Student: The target is the DNA-directed RNA polymerase sigma-70 factor from Embleya, possibly just one domain of it: MSPTDAAIGGEPRTLPVSFHAYRQAHAATWLDYARVHLDDPDRARTLVARALLDLARTWAHALRRPNVHAYAWALFRRHLDEYSPHPARIAVATSPHTPSLPGRHYDVLILRTRLRCSAEQVADLLGTTADGVRCDLRWALRRSATHPGTTDPSEDIP

The starting minibinder is: MPVYVLPVKPSPDSEDYVAIVIRVEKDGLQVILERDGEVSTFFISYEDLSFEKLREKLAEHGISVFLDAVKDYLRRALARARQILDRAVEAVQ

This is the structural model for those sequences.
Amino acid sequence: MSPTDAAIGGEPRTLPVSFHAYRQAHAATWLDYARVHLDDPDRARTLVARALLDLARTWAHALRRPNVHAYAWALFRRHLDEYSPHPARIAVATSPHTPSLPGRHYDVLILRTRLRCSAEQVADLLGTTADGVRCDLRWALRRSATHPGTTDPSEDIP
Amino acid sequence: MPVYVLPVKPSPDSEDYVAIVIRVEKDGLQVILERDGEVSTFFISYEDLSFEKLREKLAEHGISVFLDAVKDYLRRALARARQILDRAVEAVQ
């Protein structure tokens, strides 16, 4: 219907089968993650579309990295961080006594607790192991439970 | 269904990479090998699935060397295939 979909480039572009497989497997989770951090669903969709386009354009480079899944996730996180800095990063910058979570521990916390992804799903997405995800979650929960000013740690995670 | 994308060199001397796409399907693993936009594919049913069978099929396509990272991803794909099979067996009971 719209000619604008075909106007850029002037010729059809065939993206690699491996990219389409990656997109099919993970794009919905990228969107869910973005929606946790952005109040506007249209902004979340726009951000994810831009990140996926960037991944597609750099797919040959991504395949030369040691861990394509880790590369793809880092690329998505850079887009999200530019668009809406994480509250945990802001909190760390404003409170010298607030313990920081390493970026991966934060990601695991959100994916497991807010998005209800299994340890296996998170491992697939981040390019790590399910045991590593379980360890990272336990670490994140312990740091959240000992955070000053928090008196009800029992409601942090099932 | 879980999907794994794994770049590998087909041999230590190769300057090129093959993208290995492993799709965990209902009845087995679909494996797609992509090099410079050209694809080939094979399928291993869960009844025939083993690490040795997977290595054998990859070798038939010229992939005889595993990097440590690639071995890790292949092991994860096999573990996920076992989980799917185990859940399917439980659902029948």

Tutor: All structures and binding effects discussed here are computed predictions, and none has been measured.

Student: What does E34I do to the binder?

Tutor: It is predicted to destabilize the complex greatly. The binder's Glu34, on the third strand, lies against target Pro16 and Val17 and hydrogen-bonds to Ser18 and to the backbone of Val17 and Ser18. These residues begin a helix, where exposed backbone NH groups suit a carboxylate. Isoleucine cannot accept such bonds, which may be why no reliable placement emerges.

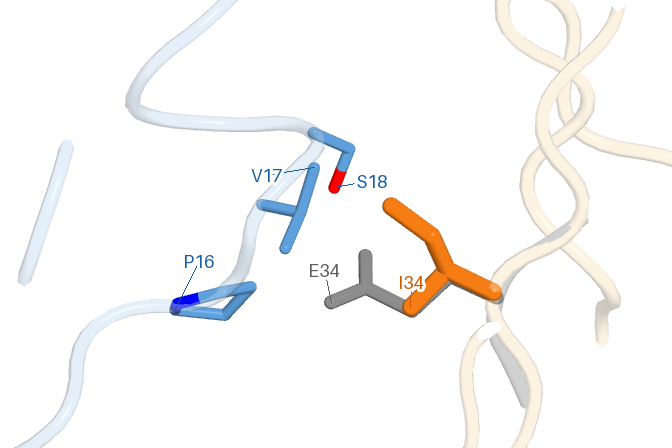
E34I is overlaid on the earlier design's pose near Pro16, Val17 and Ser18, with the old side chain gray, the new one orange and target residues blue. Dashes in these pictures mark polar contacts in a single prediction; a bond that most other predictions lack is treated as absent in the text.

Student: And A19S, on the second strand?

Tutor: That variant is less likely to bind, by the model. The binder's Ala19 rests on target Leu63, whereas with serine the binding mode is uncertain. A hydroxyl is probably a poor neighbor for that greasy side chain.

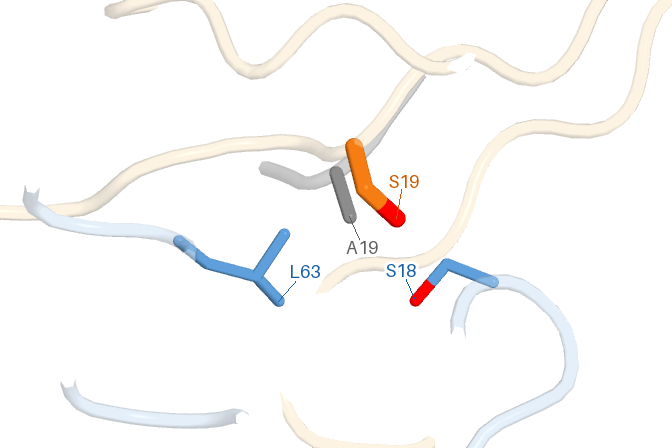
A19S is shown with target Ser18 and Leu63.

Student: What about V3L, on the first strand?

Tutor: It is computed to be about neutral, so the parent sequence stays. Val3 touches target Ala21 and Ala25, while leucine touches Ala21 and Gln24. Elsewhere, binder Val5 gains target Tyr22, but binder Arg76 loses its bond to the Thr128 backbone and Arg80 comes away from Glu120. These changes may offset each other.

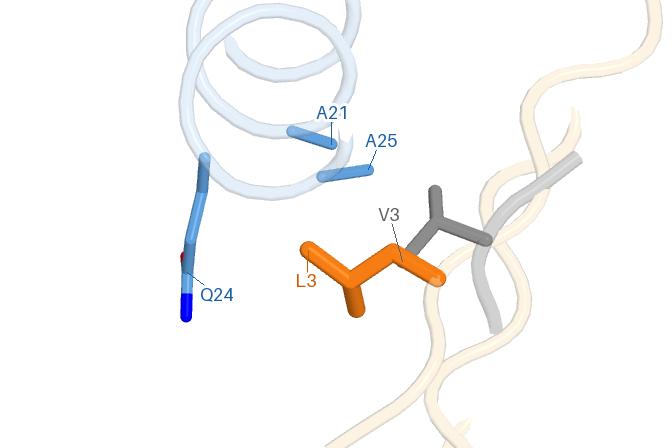
V3L is shown with target Ala21, Gln24 and Ala25.

Student: How does V5I fare?

Tutor: It is predicted to stabilize the complex, and it enters the parent sequence. The binder's Val5 sits against target Trp59 and makes a backbone hydrogen bond to His69. Isoleucine keeps both and also reaches Tyr22. Its extra carbon seems to fill space beside the aromatic rings while retaining the branched shape that suits a strand.

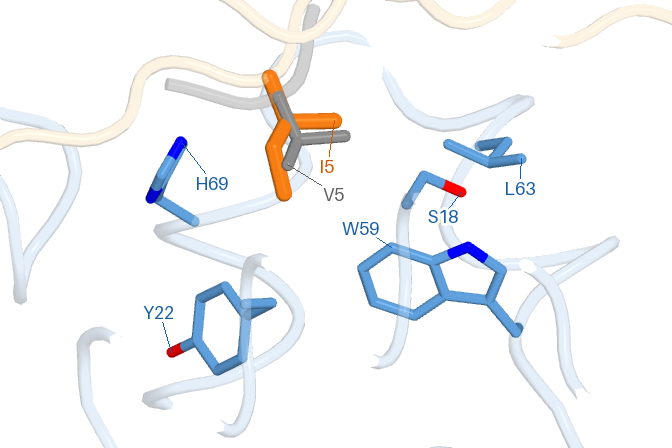
V5I is shown with target Ser18, Tyr22, Trp59, Leu63 and His69.

Student: What happens with E34T?

Tutor: The swap is computed to be highly unfavorable, and the binder finds no dependable position. Threonine can form hydrogen bonds, but it is short and uncharged, so it probably cannot replace glutamate's hold on target Val17 and Ser18.

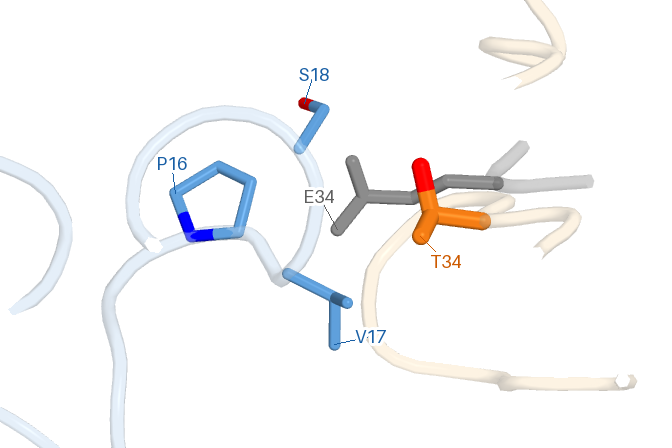
E34T is shown with target Pro16, Val17 and Ser18.

Student: And I5A+E34Q?

Tutor: This variant is far less likely to bind, by the model, and its placement is unresolved. Alanine removes most of the side chain that meets target Tyr22 and Trp59, while glutamine keeps glutamate's length without its charge. Either could matter, and the pair does not separate them.

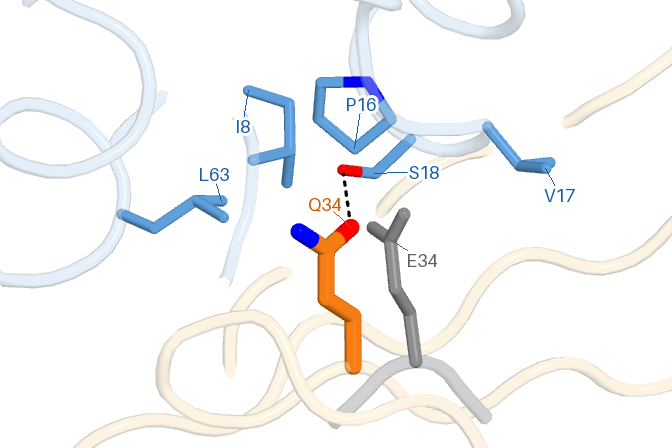
E34Q is shown with target Ile8, Pro16, Val17, Ser18 and Leu63.

Student: What does A19F+E34Q give?

Tutor: A large predicted destabilization, again without a trustworthy pose. Phenylalanine may crowd target Leu63, and glutamine may hold the Val17 and Ser18 backbone less well. Glutamine is common to both pairs, which is suggestive, but neither tests it alone.

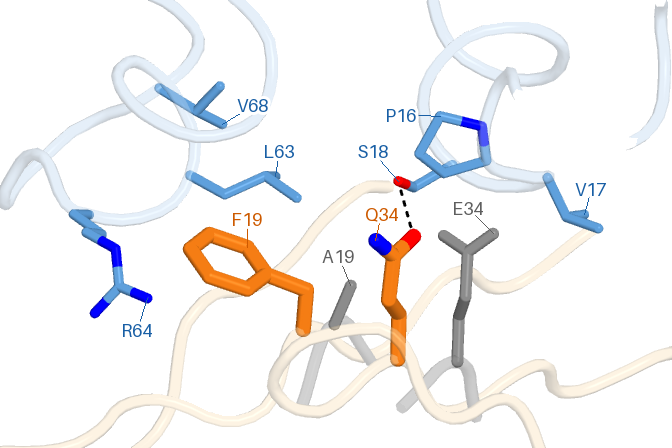
A19F+E34Q is shown with target Pro16, Val17, Ser18, Leu63, Arg64 and Val68.

Student: How about I5L+A19V?

Tutor: The pair is computed to be unfavorable. Binder Leu5 touches target Ser18, Tyr22 and His69, but loses Trp59 and the backbone bond to His69. Binder Val19 keeps Leu63 and adds Ser18. Two more hydrogen bonds disappear, from the binder's Glu15 to target Arg64 and from its Arg76 to Thr128. The new shapes may shift the strands, though I cannot assign that to either swap.

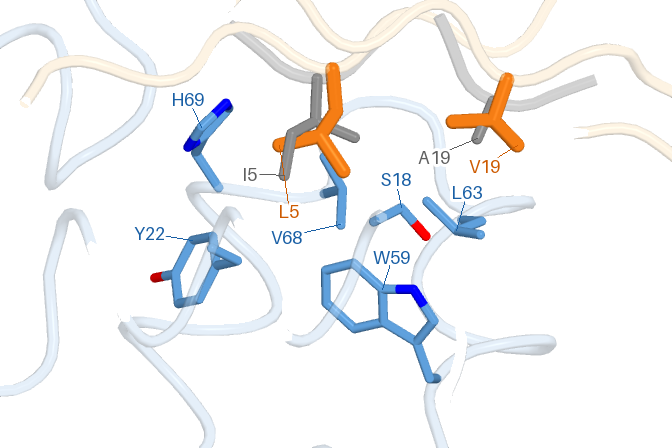
I5L+A19V is shown with target Ser18, Tyr22, Trp59, Leu63, Val68 and His69.

Student: What comes of Y17R, in a binder loop?

Tutor: It makes the design more likely to bind, by the model, and is carried forward. Tyr17 lies against target Arg64. Arginine instead puts a positive charge near that positive residue, and binder Glu15 loses its backbone bond to Arg64. Both changes look costly, so the contacts do not explain the gain.

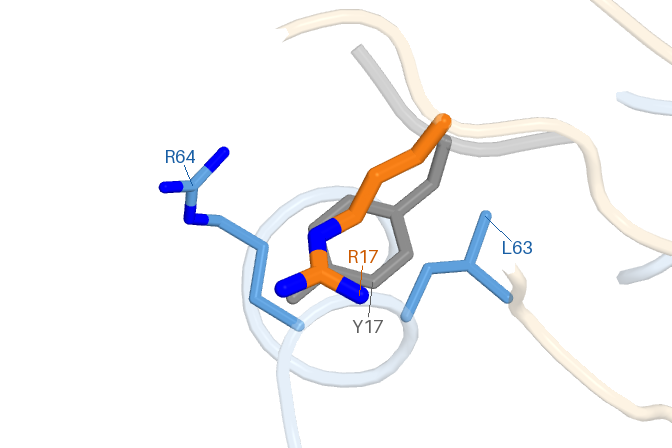
Y17R is shown with target Leu63 and Arg64.

Student: And E34D?

Tutor: It is predicted to destabilize the complex severely. Aspartate keeps the charge and the hydrogen bonds to target Val17 and Ser18, but leans on Ser18 instead of Pro16. Binder Tyr73 also loses its bond to target Asn67. Perhaps the shorter side chain makes its bonds only by pulling the binder out of position, which would mean that reach matters as well as chemistry.

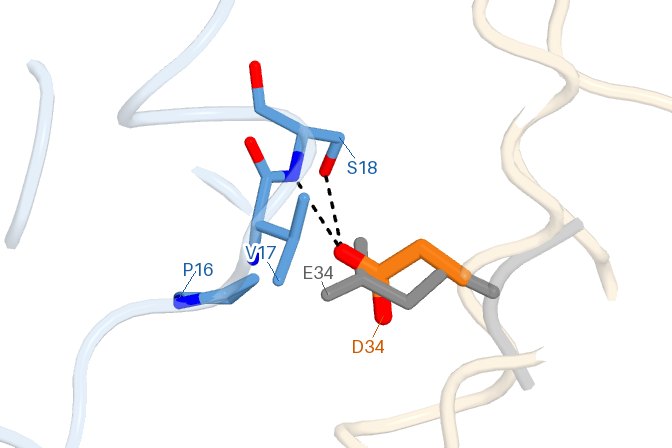
E34D is shown with target Pro16, Val17 and Ser18.

Student: What is the effect of P7G, on the first strand?

Tutor: It is computed to be favorable and joins the parent sequence. Pro7 sits against target Leu63 and Val68, which glycine scarcely reaches. Binder Ile5 trades target Ser18 for Ala21, and Glu15 regains its backbone bond to Arg64. Meanwhile, binder Ile32 loses target Val17 and Tyr73 loses its bond to Asn67. Removing the rigid ring may let the strand settle better, but these mixed changes give no clear answer.

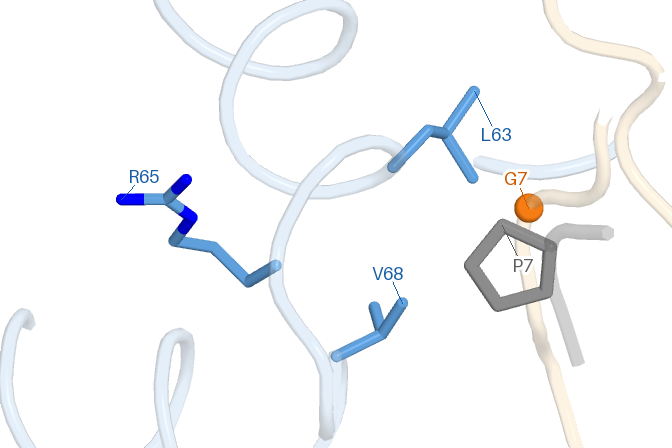
P7G is shown with target Leu63, Arg65 and Val68.

Student: What about F66G+A79E?

Tutor: Together they are predicted to stabilize the complex, and both are kept. Binder position 66 is in a loop and 79 is in the second helix, and neither touches the target consistently before or after. An effect on the binder's own fold or charge is possible, but neither swap can be credited alone.

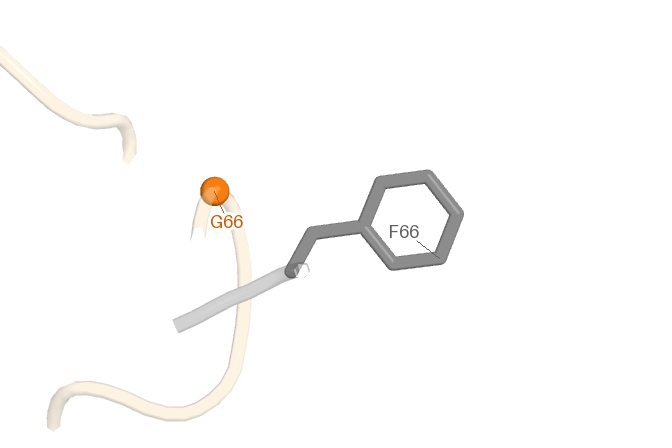
F66G is shown with no target residue near enough to draw.

Student: How does A19R turn out?

Tutor: By the model, it is much less likely to bind. Arginine keeps alanine's contact with target Leu63 and adds Pro16 and Ser18, while binder Val39 loses target Val17. A long, charged side chain probably fits badly here despite touching more. Together with the serine result, this suggests a site for something small and nonpolar.

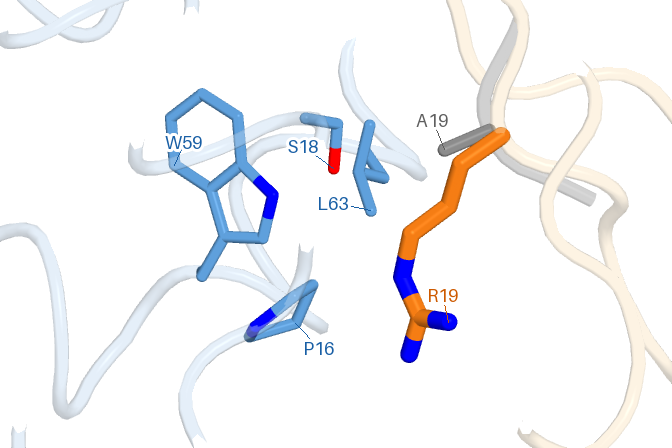
A19R is shown with target Pro16, Ser18, Trp59 and Leu63.

Student: And V21I, on the second strand?

Tutor: Predicted binding is essentially unchanged, so the parent sequence keeps valine. The binder's Val21 touches target Ser18 and Ala21, and isoleucine adds Val17. There seems to be room for the extra carbon but little reward.

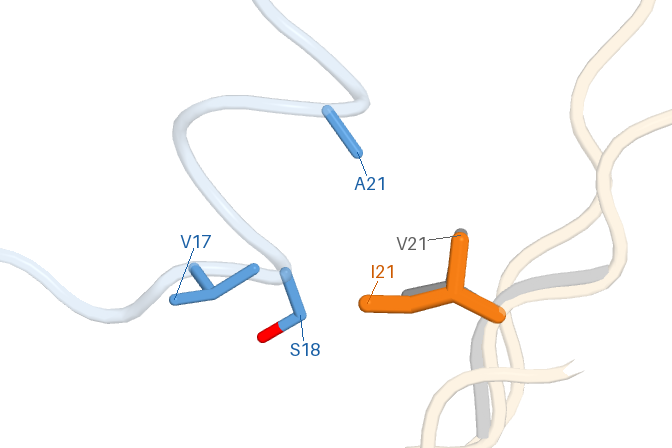
V21I is shown with target Val17, Ser18 and Ala21.

Student: What does V21H do?

Tutor: It is computed to be unfavorable. Histidine keeps target Ala21 but trades Ser18 for Val17, and binder Ile5 loses its own contact with Ala21. A flat, polar ring probably suits this surface less than valine or isoleucine does.

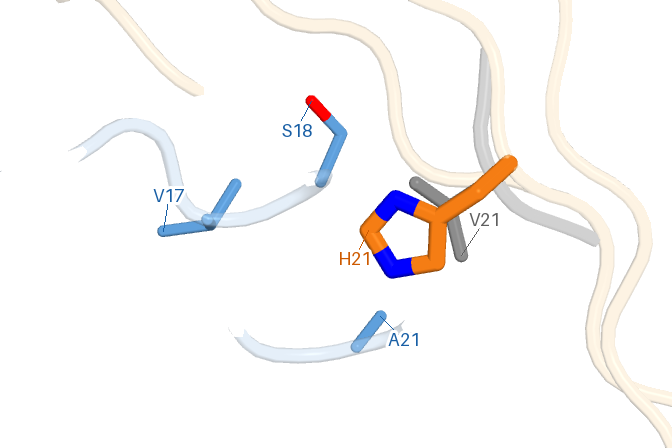
V21H is shown with target Val17, Ser18 and Ala21.

Student: Which design is best overall?

Tutor: The one carrying V5I+P7G+Y17R+F66G+A79E. It is far more likely to bind than the starting design, by the model, and its interface is predicted with confidence. Its sequence is: MPVYILGVKPSPDSEDRVAIVIRVEKDGLQVILERDGEVSTFFISYEDLSFEKLREKLAEHGISVGLDAVKDYLRRALERARQILDRAVEAVQ

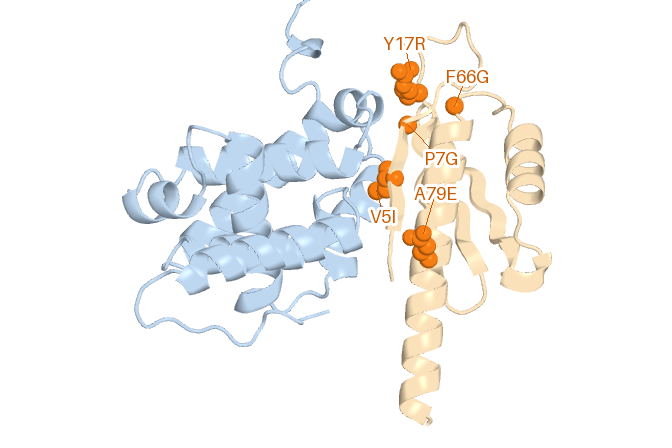
The final complex has the target in pale blue, the binder in pale orange and the side chains that differ from the start as orange spheres.

Student: So what does this target want from a binder?

Tutor: The predictions favor glutamate at binder position 34, bonded to the helix start at target Val17 and Ser18. They favor isoleucine at 5, against target Ala21, Tyr22 and Trp59, with its backbone bonded to His69. Position 19 does best as alanine beside target Leu63, while 21 accepts valine or isoleucine, and 3 accepts valine or leucine. Glycine at 7, arginine at 17 and the Gly66 and Glu79 pair are also favored, for less certain reasons.

In the final model, binder Tyr4 hydrogen-bonds to target Asp124, and salt bridges join binder Arg80 to Asp124 and binder Glu15 to target Arg64, though no swap tests those positions. The predictions argue against replacing Glu34, even with aspartate, against polar or long charged side chains at 19, and against histidine at 21.